# Side-chain edits in a minibinder against a DUF3299 domain-containing protein

The surface covered by the binder combines a helical stretch of the target, bearing aliphatic and aromatic side chains, with neighbouring loops that supply prolines and acidic groups. The target is a DUF3299 domain-containing protein from Burkholderiales, and the binder is a 73-residue helical miniprotein. All structures and outcomes are model predictions, and experiments might show otherwise.

Target sequence: MPASASLLTRRRWFQCSTAALMGMNASWLHAASFEKLDWEALVPADWDPMQSFSNLQDLANLPDTDPRVAKLYEQMRKVWDEAPTVAALEGKNIRIPGYVVPLEGDRQGMSEFLLVPYFGACIHSPPPPANQIIHVTTSKPVRGFESMSAVWVSGRLGLNRKHSEMGVSGYLLQAEKVQAYKE

Starting binder sequence: NEIEYFLKKAQKFKGNREVYFYIMLGILHIKILERQLRNPDISPEERARTEEELEEEIESLIEFIEMMEAAQQ

This is the structural model for those sequences.
């Protein structure tokens, strides 16, 4: 009996039309499906950077002339640079706020930068752990941003460890959009 | 004495392993920079850069600690 199939088709058509209209309205022109991500979400829950260190307080009290001070610093920097990433985040469309550390650009603007969670990171202090540094690339250079500019970055997140003079990033964000952070 | 101040602050964050690690890393960096400044053979330009780096590290670590203390409340 084709009549019952015809009724099901009309009901599904009405449901589909409603969804299509919602998908075509002006709201969807702004709906890049970018989930806001907190910086804490980039850190594996089971990671303990202190696992290989004991008596760190006592070692930090050593005279600065003790060669163990420089050695300990380098060992701790290595732990930071090797900080693990969250595998489940690979390929996600995200947006995240942070501060710009420029890496590459030309007269048309900035095409590569690091994004960091707090002001001064990588510039005035030791870099954050690698899971708190995002290497951002843009397909076209972006303008109007300087060192330590606060921005939102929206794009596709991936796992990629990259060494630079400014620090080691554990994530790559292929940016679709870079916007000034309003405060 | 900034080192003693930072060591006391770090103790308050022993329960937060990442924050504790970062503060201790900053303390060690300060010690390295202070030792570099006592080297009589560094150039005036290197001394000026190292003095600026030291001041910036101290300010950054203070700001970081204040941020973490606010987050505990």
């Amino acid at each position: 009996m084709p009549a019952s199939a015809s009724l099901l088709t009309r009901r599904r058509w009405f449901q589909c039309s409603t969804a299509a209209l919602m998908g075509m309205n002006a709201s969807w022109l702004h709906a890049a499906s970018f989930e806001k991500l907190d910086w804490e979400a980039l850190v594996p829950a089971d990671w303990d950077p202190m696992q290989s260190f004991s008596n760190l307080q006592d070692l930090a009290n050593l005279p600065d002339t003790d060669p163990r001070v420089a050695k300990l610093y380098e060992q701790m920097r290595k732990v930071w640079d090797e900080a693990p990433t969250v595998a489940a985040l690979e390929g996600k469309n995200i947006r995240i706020p942070g501060y710009v550390v420029p890496l590459e650009g030309d007269r048309q603007g900035m095409s590569e930068f690091l994004l960091v969670p707090y002001f001064g990171a990588c510039i005035h202090s030791p870099p954050p752990p690698a899971n708190q540094i995002i290497h951002v690339t843009t397909s076209k250079p972006v303008r109007g941003f300087e060192s330590m500019s606060a921005v939102w970055v929206s794009g596709r997140l991936g796992l990629n460890r990259k060494h630079s003079e400014m620090g080691v990033s554990g994530y790559l964000l292929q940016a679709e959009k870079v916007q000034a952070y309003k405060e | 004495n900034e080192i003693e101040y930072f060591l006391k602050k770090a103790q308050k964050f022993k329960g937060n392993r990442e924050v504790y690690f970062y503060i201790m890393l900053g303390i060690l960096h300060i010690k390295i920079l202070e030792r570099q400044l006592r080297n009589p053979d560094i150039s005036p330009e290197e001394r000026a850069r190292t003095e600026e780096e030291l001041e910036e590290e101290i300010e950054s670590l203070i700001e970081f600690i204040e941020m973490m203390e606010a987050a505990q409340q």

Binder helix 2 makes most of the initial contacts, flanked by helices 1 and 3. Edits always refer to the binder. Each trial modifies the incumbent, the best design so far, and is compared with it.

## 1. Y22L/L28F/R35K

The Y22L/L28F/R35K variant is predicted to bind about as strongly as the incumbent. All three sites lie in helix 2. Leu22 keeps contact with target Trp80 but cannot form the tyrosine's hydrogen bonds to target Tyr118 and Ser125. The larger Phe28 additionally reaches target Leu59 and Met76, while Lys35, like arginine, lies against target Asp64 and Thr65. Gains and losses may cancel, and the starting design stays.

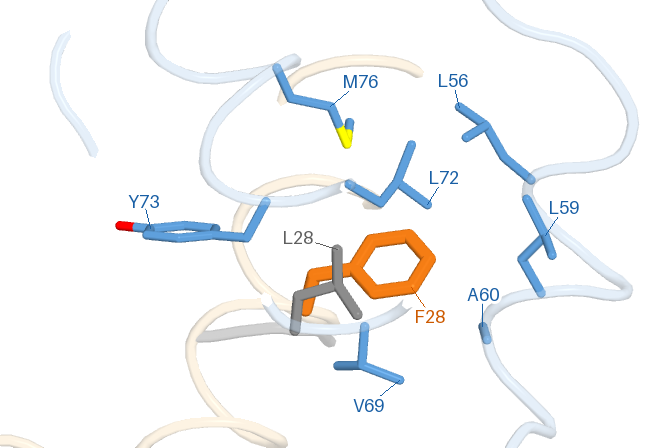
L28F near target Leu59, Ala60, Leu72, Tyr73 and Met76, with the old side chain gray, the new one orange and target residues blue. Dashes in these pictures mark polar contacts in a single prediction; some don't hold up in repeat predictions, and the text doesn't count them.

## 2. E18D

With E18D included, the binder is predicted to track the incumbent closely. Glu18, in helix 2, rests against target Trp47 and Pro49, which the shorter aspartate only grazes. This suggests that the glutamate gains little from these nonpolar neighbours. The edit is not kept.

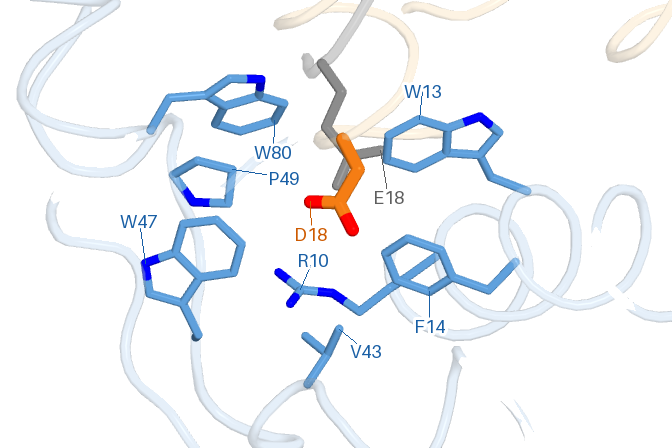
E18D with target Val43, Trp47, Pro49 and Trp80.

## 3. K31V

K31V leaves predicted affinity greatly diminished. Lys31, in helix 2, hydrogen-bonds to the backbone of target Ala60 and Leu62 and lies along target Asp64 and Val69. Valine retains only a faint contact with target Val69, and the binder shifts position. The lysine's reach and terminal amine probably anchor this part of the helix, so Lys31 stays.

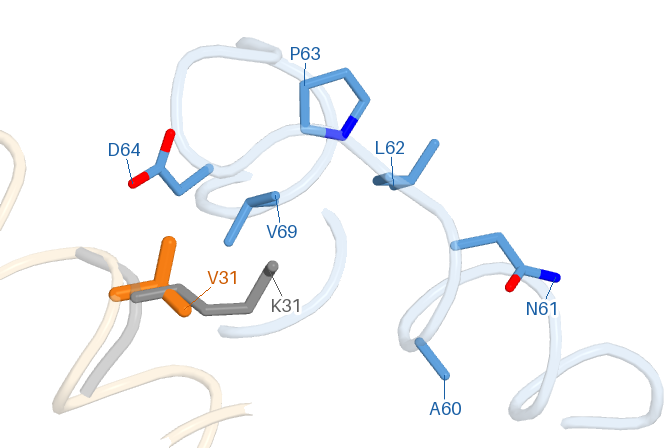
K31V with target Ala60, Leu62, Asp64 and Val69.

## 4. L28I/H29Y/M67R

Carrying L28I/H29Y/M67R, the modelled complex appears less stable than the incumbent's. Ile28 preserves the leucine's contacts, and Tyr29 adds target Pro126 to the existing contact with target Tyr73. In helix 3, Arg67 meets target Met1 instead of the Tyr118 ring touched by methionine. Losing that hydrophobic contact could matter, but no edit is isolated and none is kept.

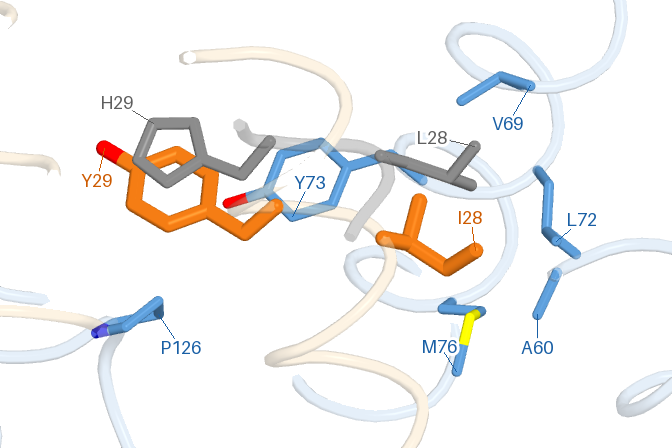
L28I/H29Y with target Ala60, Leu72, Tyr73 and Pro126.

## 5. L7Y/E18K/R35Q

For L7Y/E18K/R35Q, predicted affinity is severely compromised. The binder moves, and none of the new side chains holds a steady target contact. Leu7, in helix 1, only skims the target in the incumbent, but Glu18 meets target Trp47 and Pro49, and Arg35 meets target Asp64 and Thr65. Both ends of the helix 2 interface thus lose contacts, although the responsible edit is unclear. The set is dropped.

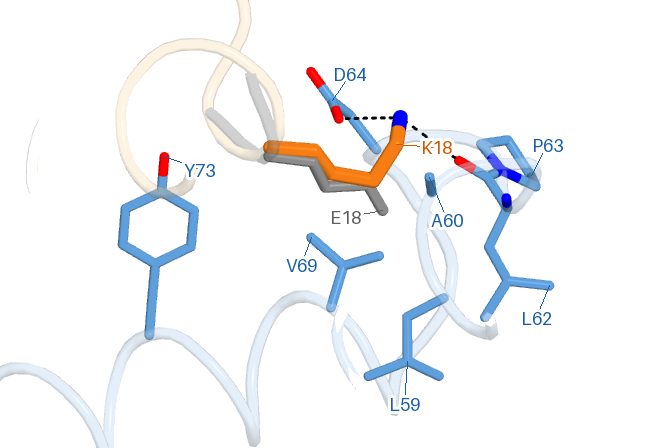
E18K, with the old binder laid onto the new pose, and target Leu59, Ala60, Asp64 and Tyr73.

## 6. M24Y

The M24Y variant is expected to bind about as strongly as the incumbent. Met24, in helix 2, touches target Leu56, and tyrosine extends this contact to target Gln57 and Ala60. The site apparently has room for a ring without rewarding it, and methionine remains.

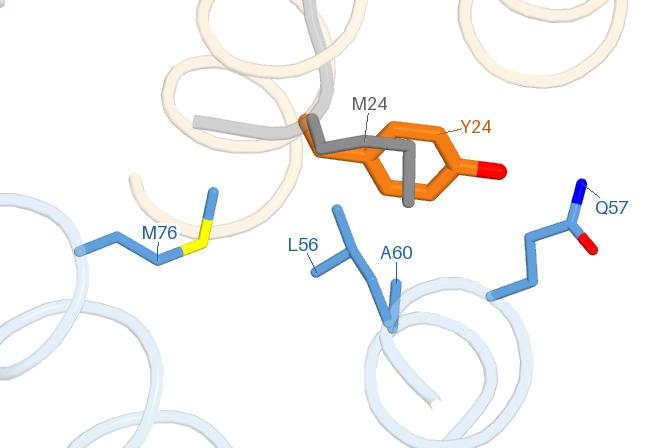
M24Y with target Leu56, Gln57 and Ala60.

## 7. E18V/Y20H/I32T

With E18V/Y20H/I32T, the binder is predicted to underperform the incumbent. Val18 exchanges target Trp47 and Pro49 for Trp80 and Pro129. His20 keeps target Met50 but loses the tyrosine's contact with target Leu56 and hydrogen bond to target Gln57. Thr32 only brushes target Ala70 and Tyr73, which isoleucine covers, and binder Arg17 loses its salt bridge to target Asp48. Thinner packing along helix 2 may explain the decline, and the edits are discarded.

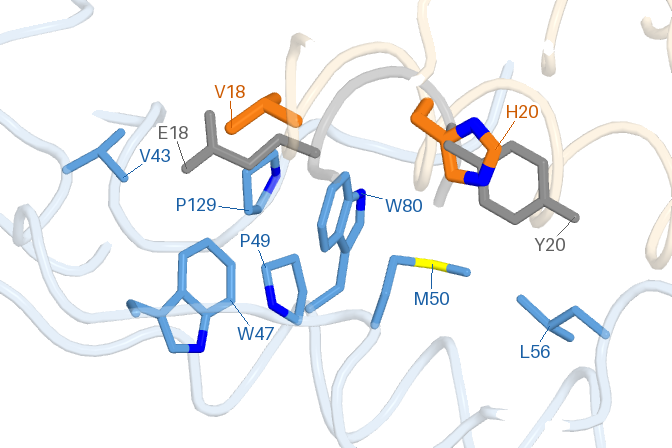
E18V/Y20H with target Trp47, Pro49, Met50, Leu56, Trp80 and Pro129.

## 8. Y22L/M24L/H29V

Predicted affinity after Y22L/M24L/H29V falls far below the incumbent's. Leu22 again gives up the tyrosine's hydrogen bonds, while Leu24 and Val29 keep their predecessors' partners, target Leu56 and Tyr73. Since Y22L is also present in the neutral trial 1, suspicion falls on the other edits or the combination. The contacts do not explain so large a loss, and the incumbent stands.

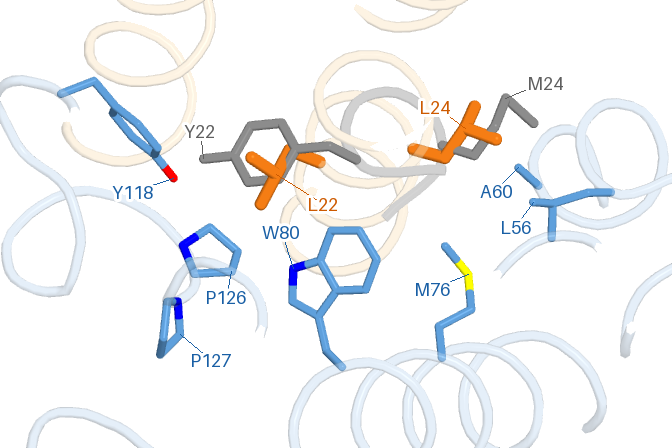
Y22L/M24L with target Leu56, Trp80 and Tyr118.

## 9. E18R

Carrying E18R, the complex is predicted to be less stable than the incumbent's. Arginine retains target Trp47 and Pro49, adds target Val43 and forms a salt bridge with target Glu40. The added contacts do not account for the result, though a bulky cation may be costly to accommodate on this largely nonpolar patch. Glu18 stays.

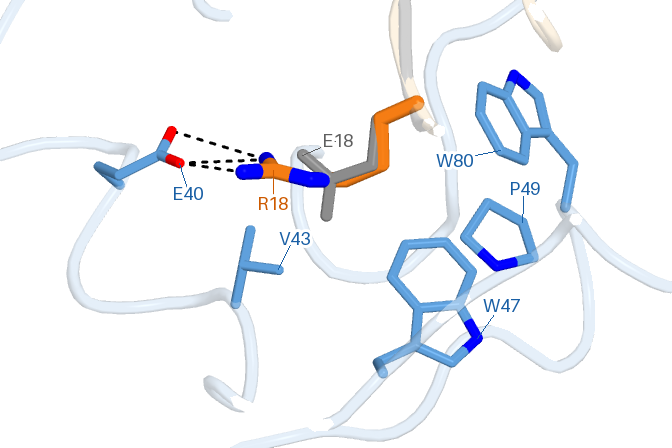
E18R with target Glu40, Val43, Trp47 and Pro49.

## 10. Y22Q

For Y22Q, predicted affinity is improved. Tyr22 leans on target Trp80 and hydrogen-bonds to target Tyr118 and Ser125. Glutamine instead hydrogen-bonds to target Trp80 and the backbone of target Pro126. Its flexible amide, both donor and acceptor, plausibly links the target's helix and proline-rich loop better than a rigid phenol does. Leucine offers no such bonds. This variant becomes the incumbent.

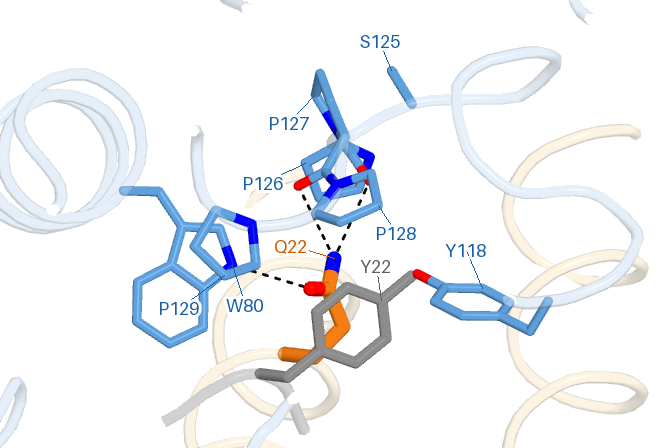
Y22Q with target Trp80, Tyr118, Ser125 and Pro126.

## 11. L7S/H29V/Q72Y

The L7S/H29V/Q72Y variant is predicted to bind less strongly than the new incumbent. Binder Leu7 now makes a backbone hydrogen bond to target Gln57 and contacts target Asn61, whereas serine only grazes target Ala60. Val29 still meets target Tyr73, and Tyr72, in helix 3, makes only marginal contacts. H29V has now appeared in two losing sets, which suggests, without proving, a preference for histidine. No edit is retained.

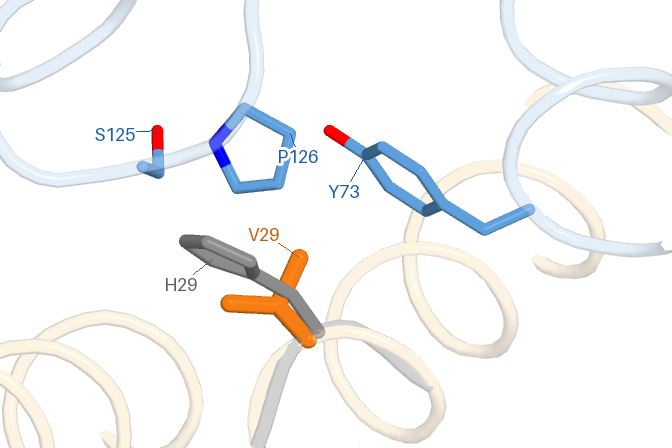
H29V with target Tyr73, Ser125 and Pro126.

## 12. K31N

With K31N, the binder is expected to underperform the incumbent by a wide margin. Asparagine still touches target Asp64 but loses the lysine's hydrogen bond to the target Leu62 backbone and its contact with target Val69. Together with K31V, this implies that neither a short polar nor a short nonpolar side chain can replace a long, positively charged one. Lys31 is kept.

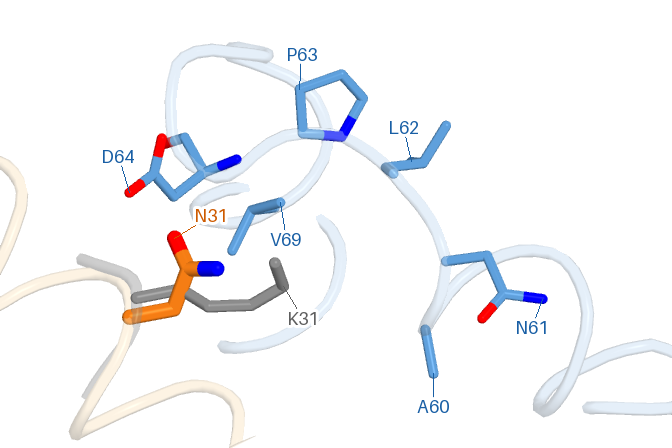
K31N with target Leu62, Asp64 and Val69.

## 13. L28Y/E66Y/M68D

L28Y/E66Y/M68D lowers predicted affinity relative to the incumbent. Tyr28 adds target Leu59, Val69 and Met76 to the leucine's partners and hydrogen-bonds to the backbone of target Leu56 and Ala60. In helix 3, at positions previously without steady contacts, Tyr66 skims target Leu7 and Asp68 pairs with target Arg11. These gains leave the loss unexplained, although burying a hydroxyl or weakening the binder's own packing could contribute. The set is dropped.

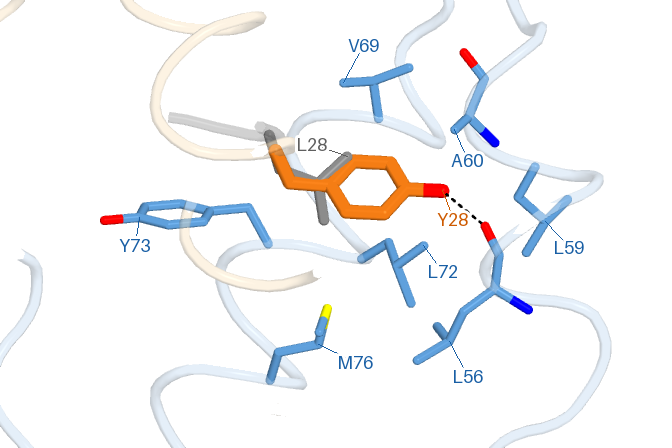
L28Y with target Leu56, Leu59, Ala60, Val69 and Met76.

## 14. R17T/F21T/F64Y

Carrying R17T/F21T/F64Y, the computed complex appears less stable than the incumbent's. Thr17 cannot form the arginine's salt bridge with target Asp48. Phe21, in helix 2, fills a hydrophobic pocket of target Pro49, Met50, Phe53, Met76, Val79 and Trp80, of which threonine reaches only Trp80. Binder Tyr64, like phenylalanine, contacts target Tyr118. The emptied pocket and lost ion pair are both plausible causes, and the incumbent stays.

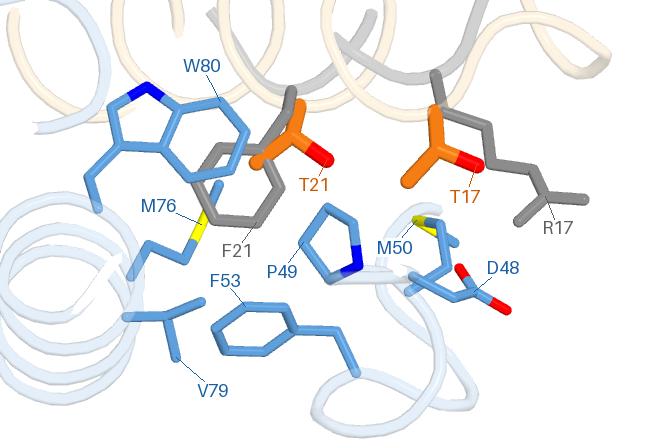
R17T/F21T with target Asp48, Pro49, Met50, Phe53, Met76, Val79 and Trp80.

## 15. L25I

For L25I, predicted affinity is essentially unaltered. In the middle of helix 2, isoleucine keeps the leucine's contacts with target Tyr73, Met76, Trp80 and Pro126, losing only target Arg77. Either isomer seems to supply enough hydrophobic bulk, and leucine remains.

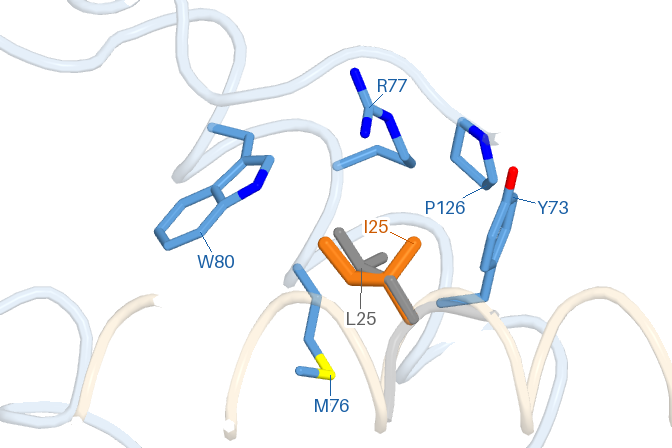
L25I with target Tyr73, Met76, Arg77, Trp80 and Pro126.

## 16. K31F/R35H/E57W

The K31F/R35H/E57W variant is expected to bind far less strongly than the incumbent. Its position on the target cannot be modelled reliably, so new contacts are unknown. The edits remove two positive charges beside target Asp64 and replace binder Glu57, in helix 3 against target Ser125, with a bulky indole. Given the earlier single edits, losing Lys31 could suffice as an explanation. The set is discarded.

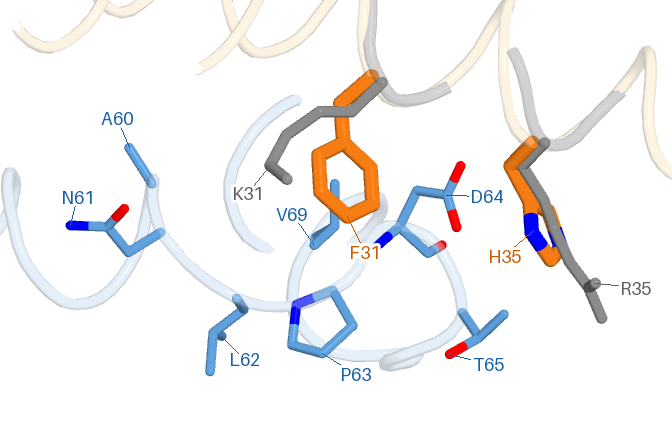
K31F/R35H, with the variant laid onto the earlier design's pose, and target Leu62, Asp64, Thr65 and Val69.

## 17. L28W

With L28W, the binder is predicted to fall short of the incumbent. Tryptophan keeps target Ala60, Leu72 and Tyr73, adds target Leu56, Leu59, Val69 and Met76, and hydrogen-bonds to the target Val69 backbone. However, binder Glu18 loses contact with target Trp80, and binder Tyr20 with target Leu56. The indole may overfill a site that appears to tolerate phenylalanine. Leu28 stays.

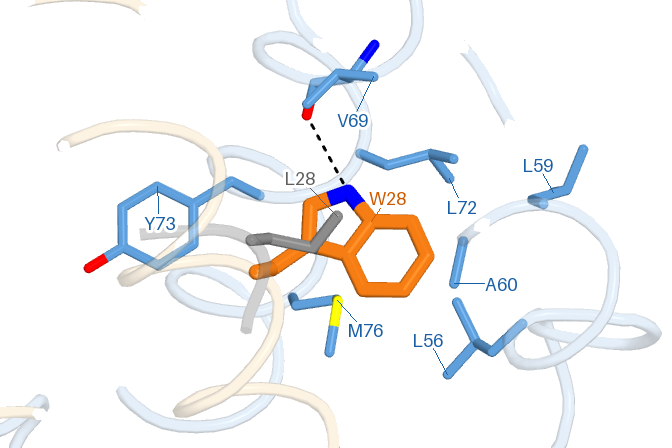
L28W with target Leu56, Leu59, Val69, Leu72, Tyr73 and Met76.

## 18. E18M/E34R/E56L

E18M/E34R/E56L raises predicted affinity above the incumbent's. Where Glu18 touches only target Trp80, the flexible, nonpolar Met18 also reaches target Val43, Trp47 and Gln132. In helix 2, Arg34 replaces a likely repulsion with a salt bridge to target Asp64, which now also pairs with binder Lys31. In helix 3, binder Leu56 keeps the glutamate's contact with target His124. Better hydrophobic and charge matching may both help, but their shares cannot be separated. All three edits are carried forward.

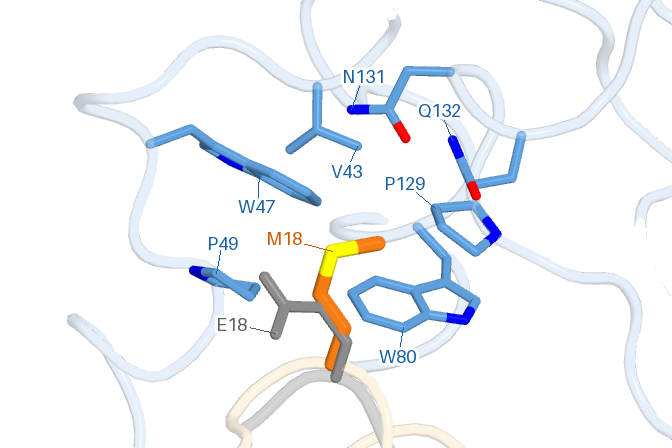
E18M with target Val43, Trp47, Trp80 and Gln132.

## The best design and the target's preferences

The best design carries E18M/Y22Q/E34R/E56L. It is predicted to bind far better than the starting design, with a confidently modelled interface.

Final binder sequence: NEIEYFLKKAQKFKGNRMVYFQIMLGILHIKILRRQLRNPDISPEERARTEEELELEIESLIEFIEMMEAAQQ

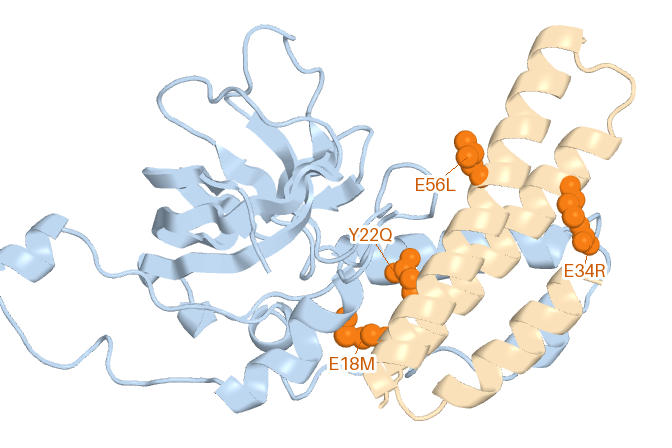
The whole final complex, with the target pale blue, the binder pale orange and side chains that differ from the start as orange spheres.

The predictions favor a hydrophobic face on binder helix 2: phenylalanine at 21 in the pocket beside target Trp80, leucine or isoleucine at 25, and a moderately sized nonpolar residue at 28. Tyr20 and Ile32 border this core, although their roles, like that of Phe21, are inferred from combined edits.

Around the core, the clearest preferences are binder Lys31, which reaches the backbone of the target's Ala60–Leu62 segment, and binder Gln22, which links target Trp80 to the proline-rich loop. With less direct evidence, the predictions also favor Arg17 opposite target Asp48, positive residues at 34 and 35 near target Asp64, methionine at 18, and nonpolar helix 3 residues against target His124 and Tyr118.

They disfavor short replacements for Lys31, arginine at 18, tryptophan at 28 and, more tentatively, valine at 29 or a small residue at 21. Extra contacts alone do not reliably improve predicted binding, and side chains that match the local size, polarity and charge appear the better choice.